User: The target is a bacterial protein containing a transcriptional coactivator p15 (PC4) C-terminal domain, and its sequence may cover just one domain. What site does my 77-residue minibinder face?

Target: MKAKTKQKQIEVGRIVLSDEQDLVASIVNDEKLDIRVFMNTDSYTGPTKRGIRFYLFDDIWPEFKKLIEKVDKTYEEL

Starting binder: QSLAERLARRGEEIAESVTTEEEAEEFDEKADQLTDAFLASDEEGEGPPADIAFHELQQSLDNLQDEVEERVEALQQ

Predicted complex (target, then binder):
């Protein structure tokens, strides 16, 4: 089967949040990170408006990784 | 007329004039800006209706991108 390539959005991975929700990370246009809740219910399968989207270039991606490291440290100390 | 419908129509207007590879690449950025505008707005609110509208806008912009890419390829024969 030949996949239709739209380099606009590439799903990188997902985390199962519940029976009906996933948290999906995608790269958009080779330049943005999109992290978003997707639903999979009887009435709707697809993305939701709940998420974040921001550019990865310059210092943004390194700073985001540092932000996540801070979250990890804070969580470990609870 | 909903925000998603207005943004989709704006995308259609931009796509109608695309004839070169440079313009098709610029359309990617303009489509992303329309997506950003939808996500930044409070007009649609939150919940399933807004989620569906978002999804429909993304599908519309994806279809337009395919159309402009196909048009540009055809013109370069």
């Amino acid at each position: 089967m030949k996949a239709k390539t739209k380099q606009k959005q590439i799903e990188v991975g997902r985390i199962v949040l519940s029976d009906e929700q996933d948290l999906v990370a995608s790269i958009v246009n080779d330049e943005k990170l999109d992290i978003r809740v997707f639903m999979n219910t009887d009435s709707y399968t697809g993305p939701t408006k709940r998420g974040i989207r921001f550019y990865l270039f310059d210092d943004i991606w390194p700073e985001f990784k540092k932000l996540i490291e801070k979250v990890d440290k804070t969580y470990e100390e609870l | 007329q909903s925000l998603a419908e207005r943004l989709a129509r704006r995308g259609e207007e931009i796509a109608e004039s695309v004839t070169t590879e440079e313009e098709a690449e610029e359309f990617d950025e303009k489509a992303d800006q329309l997506t950003d505008a939808f996500l930044a707005s409070d007009e649609e609110g939150e919940g399933p209706p807004a989620d569906i509208a978002f999804h429909e806008l993304q599908q519309s912009l994806d279809n337009l991108q395919d159309e402009v890419e196909e048009r540009v390829e055809a013109l370069q024969q």

Expert: The site spans strands and loops rich in positive side chains, including target K8, K32, R36, K49 and R53. Target Y44 and P47 offer rings to pack against. The binder meets this surface mainly with helices 2 and 3. Every structure here is computed, and each effect comes from comparing predicted interfaces, not from measurement.

User: Is F to E at position 54 of the binder an upgrade?

Expert: No, a large predicted downgrade. F54, on helix 3, rests against target R36, P47 and T48. With glutamate, the binder has no reliable predicted placement. A negative charge near arginine apparently cannot replace the ring's broad packing surface.

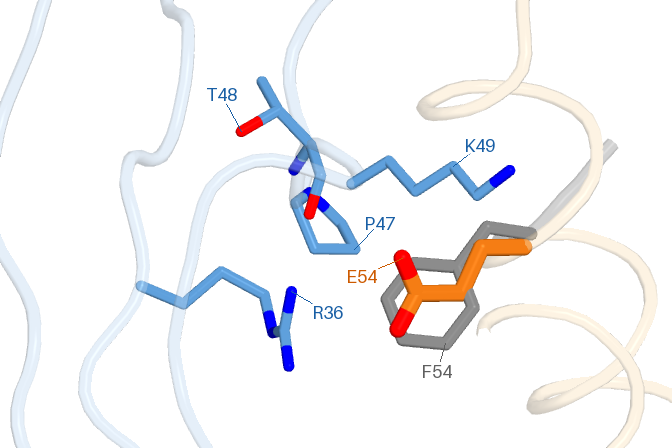
F to E at position 54, overlaid on the earlier pose near target R36, P47 and T48, with the old side chain gray, the new one orange and target residues blue. Here and below, any dashes link polar atoms that lie close in one sampled model; the text goes by what most predictions agree on, which may be fewer bonds.

User: Is the variant with F to H at position 54 a weaker or stronger partner?

Expert: Weaker, by prediction, and its placement is uncertain. Histidine keeps a ring but is smaller and more polar, which suggests that the patch around target P47 prefers a large nonpolar face.

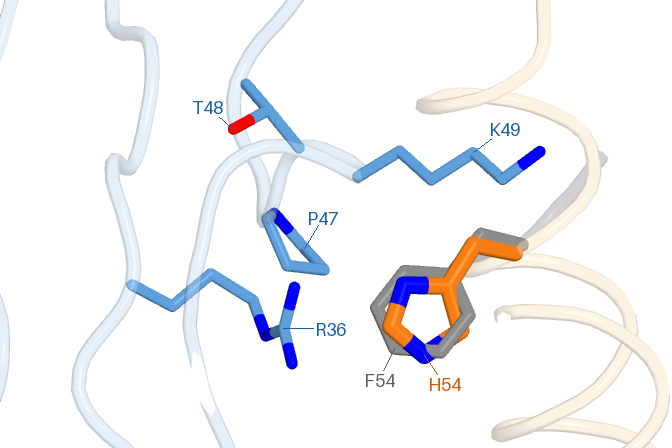
F to H at position 54, overlaid on the earlier pose near target R36, P47 and T48.

User: So if I introduce D to E at position 32 and E to D at position 44, does binding go down?

Expert: Yes, predicted binding drops. Binder D32, on helix 2, forms salt bridges with target K32 and R53, while the binder's loop residue E44 only grazes target K49. No dependable arrangement emerges for the variant. A longer acid may fit those bridges poorly, but either mutation could be responsible.

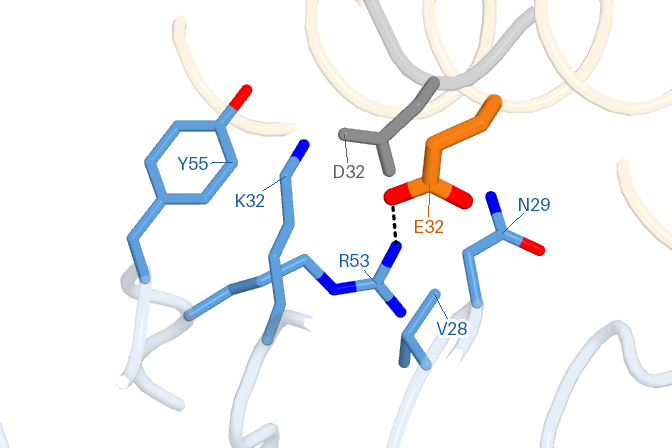
D to E at position 32, with target V28, K32 and R53.

User: Briefly: L to F at position 39 and binding?

Expert: Impairs it, in the prediction. L39, on helix 2, lies against target R36. The rigid, bulkier ring may not fit there, though the variant's position is too uncertain to tell.

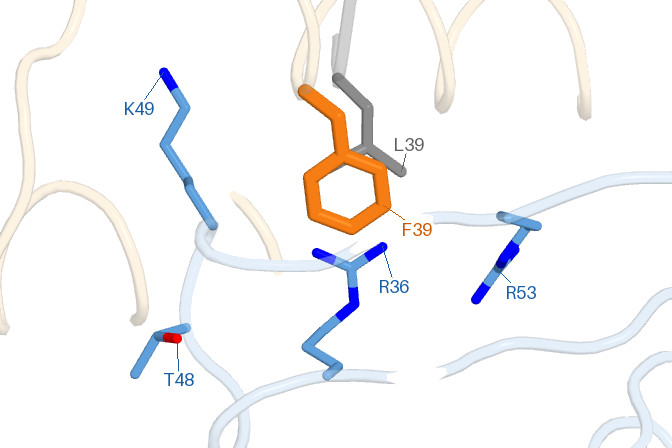
L to F at position 39, with target R36, K49 and R53.

User: Would a variant with H to D at position 55 and Q to R at position 77 outcompete the current lead?

Expert: No, it would be expected to lose, so the starting design stays. H55, on helix 3, leans on target P47, whereas Q77 at the binder's end makes no lasting contact. Losing ring packing is a plausible cause, but the mutations come together and the new contacts are unresolved.

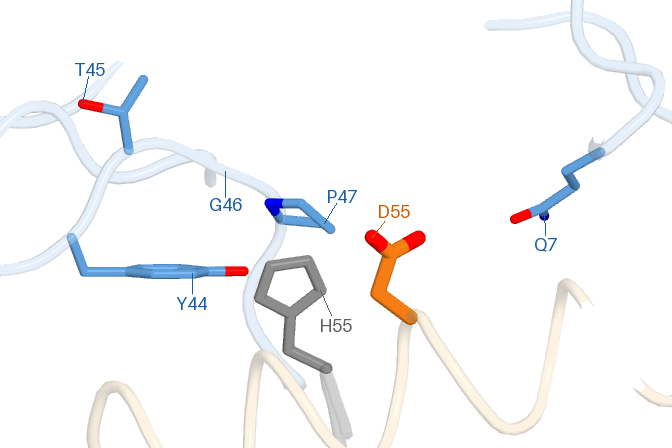
H to D at position 55, with target Y44, G46 and P47.

User: Is E to R at position 29 an upgrade?

Expert: Yes, a large predicted upgrade, and it becomes the current lead. E29, on helix 2, hydrogen-bonds to target Y55 but sits near the equally negative target E31. Arginine only brushes target N29 and E31, so relief of repulsion may matter more than any new bond of its own. Elsewhere, binder D28 gains a backbone hydrogen bond to target N29, and binder L39 gains packing against target R53.

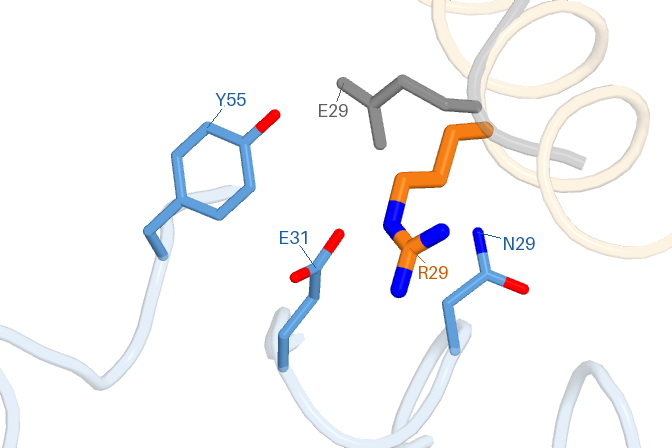
E to R at position 29, with target N29, E31 and Y55.

User: Does D to E at position 66 make a weaker or stronger partner?

Expert: Weaker, it appears from the modelling. In the current lead, D66 on helix 3 forms a salt bridge with target K4, which glutamate scarcely contacts. The charge is unchanged, so the extra length probably misplaces it.

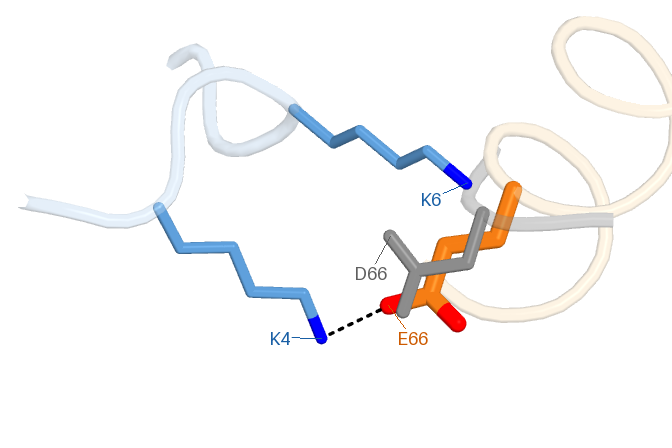
D to E at position 66, with target K4 and K6.

User: If I introduce D to F at position 51 and Q to T at position 58, does binding go down?

Expert: Yes, it is predicted to drop. Both sit on helix 3. F51 keeps the backbone hydrogen bond to target Y44 and packs against target M39, Y44, T48 and K49, but loses aspartate's hydrogen bond to the K49 backbone. T58 gives up a faint contact with target Q9. Binder H55 also loses its hydrogen bond and packing with target Y44, and binder L39 parts from target R53. The added nonpolar surface seemingly cannot repay these losses.

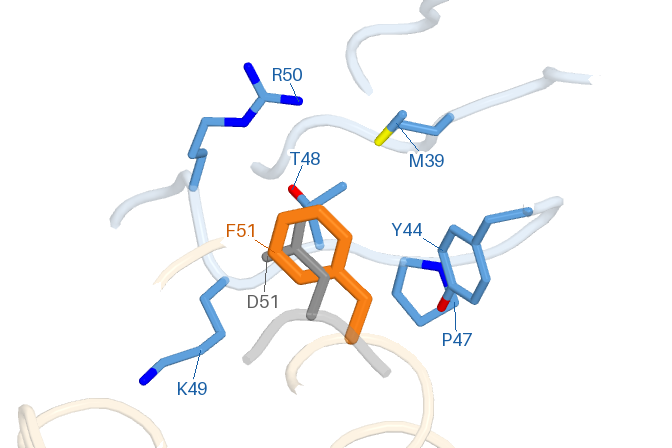
D to F at position 51, with target M39, Y44, T48 and K49.

User: Briefly: D to A at position 36, E to D at position 69, and binding?

Expert: The pair greatly impairs predicted binding. D36, on helix 2, forms salt bridges with target K32 and R53, and E69, on helix 3, forms one with target K8. The variant cannot be placed with confidence. Alanine removes one charge and aspartate shortens the other's reach, so both may contribute.

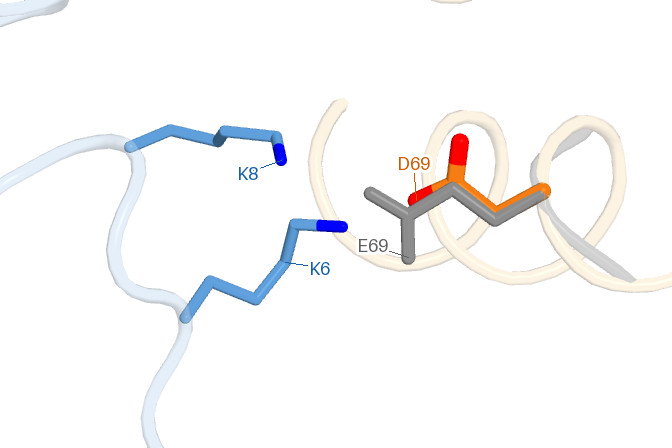
E to D at position 69, overlaid on the earlier pose near target K6 and K8.

User: Would a variant with R to A at position 9 and I to L at position 14 outcompete the current lead?

Expert: Yes, it is predicted to, and both mutations carry forward. Neither helix 1 position holds a contact with the target before or after, so the contacts don't explain the gain. Alanine and leucine suit helices and might steady the fold.

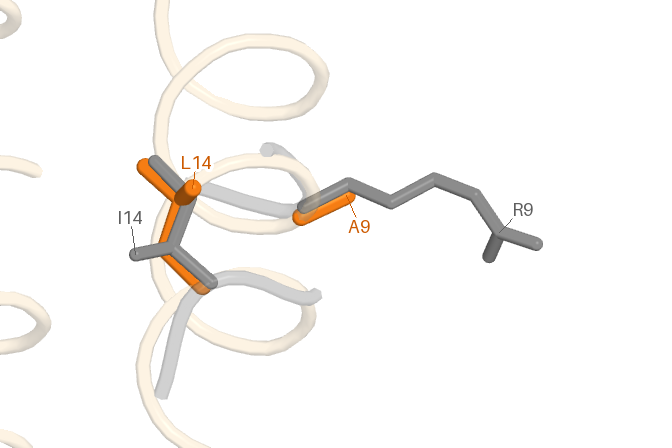
R to A at position 9 and I to L at position 14, with no target residue close enough to draw.

User: Is E to D at position 25 with D to R at position 51 an upgrade?

Expert: No, a steep computed downgrade. Position 25, on helix 2, goes from no stable contact to a salt bridge with target K6. Binder R51 packs against target M39, Y44 and T48 and keeps the backbone bond to Y44, but loses aspartate's bond to the target K49 backbone. Binder H55 leaves target P47, although binder S41 gains a backbone bond to K49. Arginine may be unwelcome beside that lysine, but its effect isn't isolated.

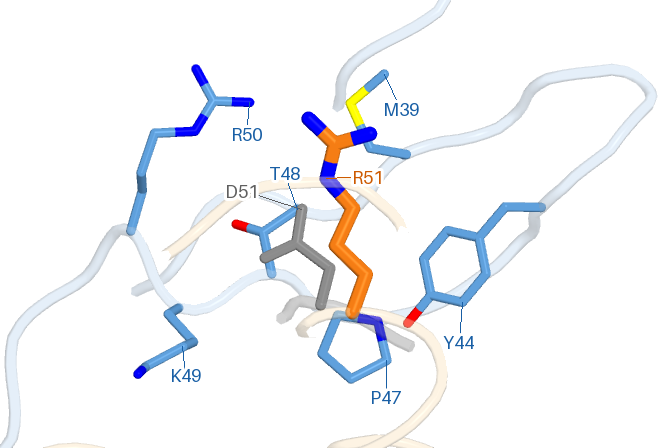
D to R at position 51, with target M39, Y44, T48 and K49.

User: Is the variant with D to L at position 36 and L to V at position 39 a weaker or stronger partner?

Expert: Far weaker, as modelled, with no trustworthy placement. Leucine cannot make binder D36's salt bridges to target K32 and R53. Valine may also be too short to match binder L39, which lies against target R36, K49 and R53 in the current lead.

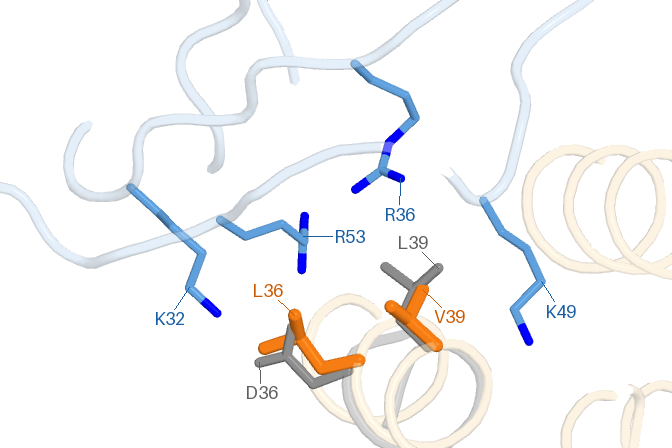
D to L at position 36 and L to V at position 39, overlaid on the earlier pose near target K32, R36, K49 and R53.

User: So with R to P at position 29 and E to D at position 44, does binding go down?

Expert: Yes, computed binding drops sharply. Binder position 29 loses its light contact with target N29 and E31, as does position 44 with target K49. Binder S41 gains a backbone bond to K49, but binder D28, L39 and Q65 lose contacts with target N29, K49 and K8, respectively. Proline may distort helix 2, though the loop mutation could also matter.

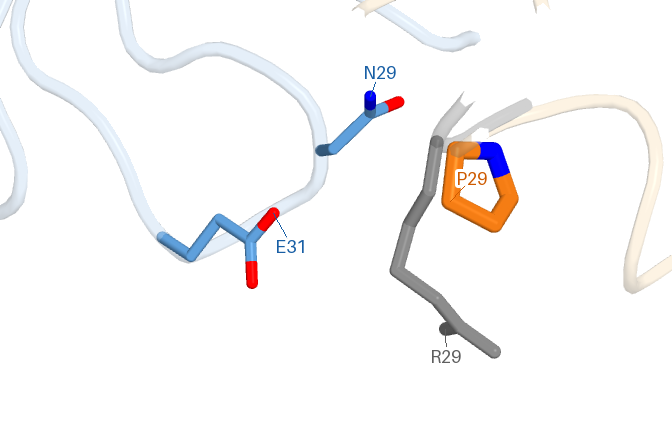
R to P at position 29, with target N29 and E31.

User: Briefly: E to W at position 44 and binding?

Expert: Severely impairs it, according to the prediction. Both side chains merely skim target K49, and binder S41 gains a backbone bond to that residue, so the contacts leave the loss unexplained. Perhaps this loop prefers an acid to a bulky aromatic near so positive a surface.

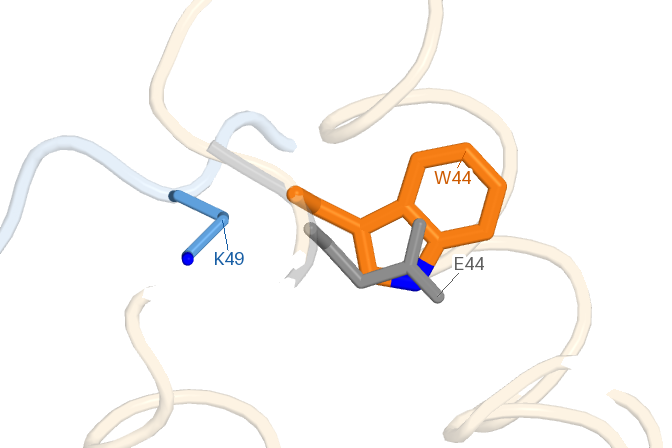
E to W at position 44, with target K49.

User: Would a variant with T to I at position 35 and P to L at position 48 outcompete the current lead?

Expert: Yes, the prediction suggests it would, and it becomes the current lead. On helix 3, P48 has no settled target contact, whereas leucine packs against target Y44. Position 35, on helix 2, only grazes target R53 either way. The new packing is a plausible explanation, but neither mutation appears alone.

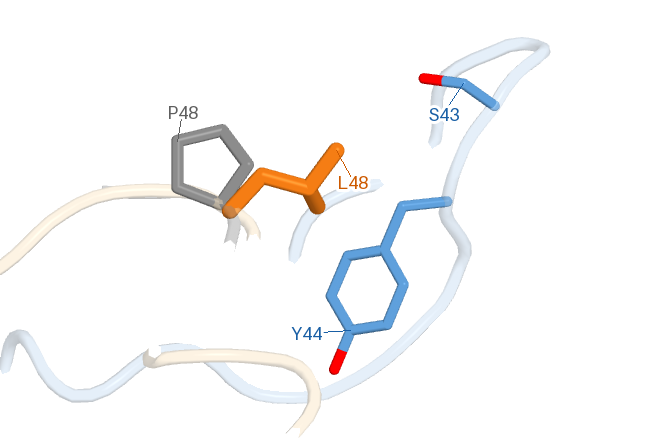
P to L at position 48, with target S43 and Y44.

User: Is D to L at position 36 with A to I at position 50 an upgrade?

Expert: No, a large predicted downgrade, and the complex becomes uncertain. Leucine removes the binder charge that pairs with target K32 and R53. A50, on helix 3, lightly touches target K49, where isoleucine might add crowding.

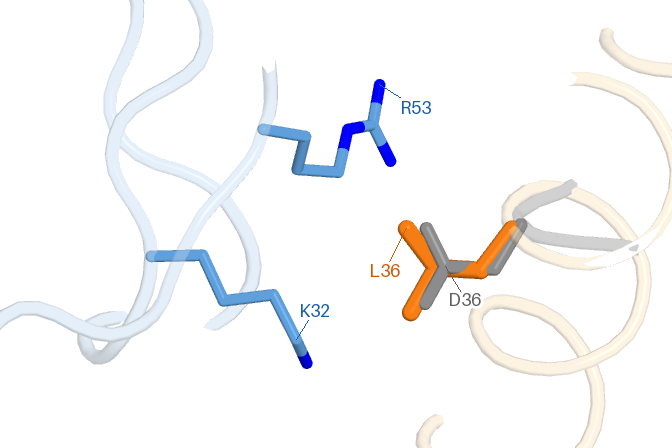
D to L at position 36, with target K32 and R53.

User: Which design comes out best overall?

Expert: The one carrying R to A at position 9, I to L at position 14, E to R at position 29, T to I at position 35 and P to L at position 48. It is predicted to bind far better than the start, with a confidently modelled interface.

Final binder: QSLAERLAARGEELAESVTTEEEAEEFDRKADQLIDAFLASDEEGEGLPADIAFHELQQSLDNLQDEVEERVEALQQ

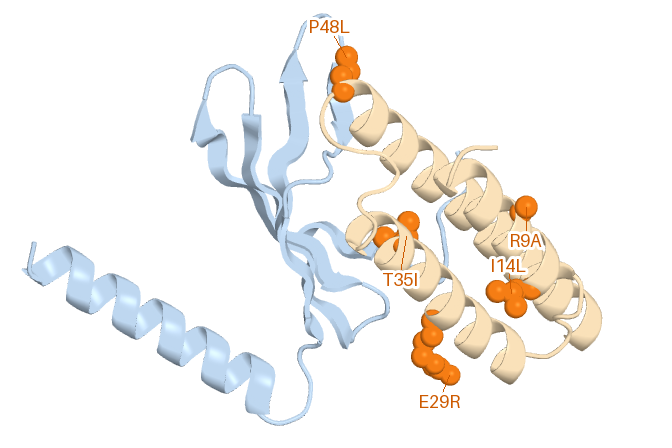
The whole final complex, with the target pale blue, the binder pale orange and side chains that differ from the start as orange spheres.

User: What does this target want from a binder?

Expert: The predictions favor acids facing its positive residues: binder D32 and D36 against target K32 and R53, and binder D28 and E69 against target K8. They also favor aspartate at binder position 51, bonding to the target K49 backbone, and aspartate over glutamate at 66.

For packing, they favor binder F54 against target R36, P47 and T48, leucine at 39 against target R36, K49 and R53, and histidine at 55 against target P47. The binder's nonpolar L48 and I52 cover target Y44.

They disfavor an acid at binder position 29 near target E31, polar replacements at 54, phenylalanine at 39 and tryptophan at 44. Proline at 29 and removing the acid at 36 or 51 also look best avoided, though that evidence, like that for 32 and 55, comes only from paired mutations.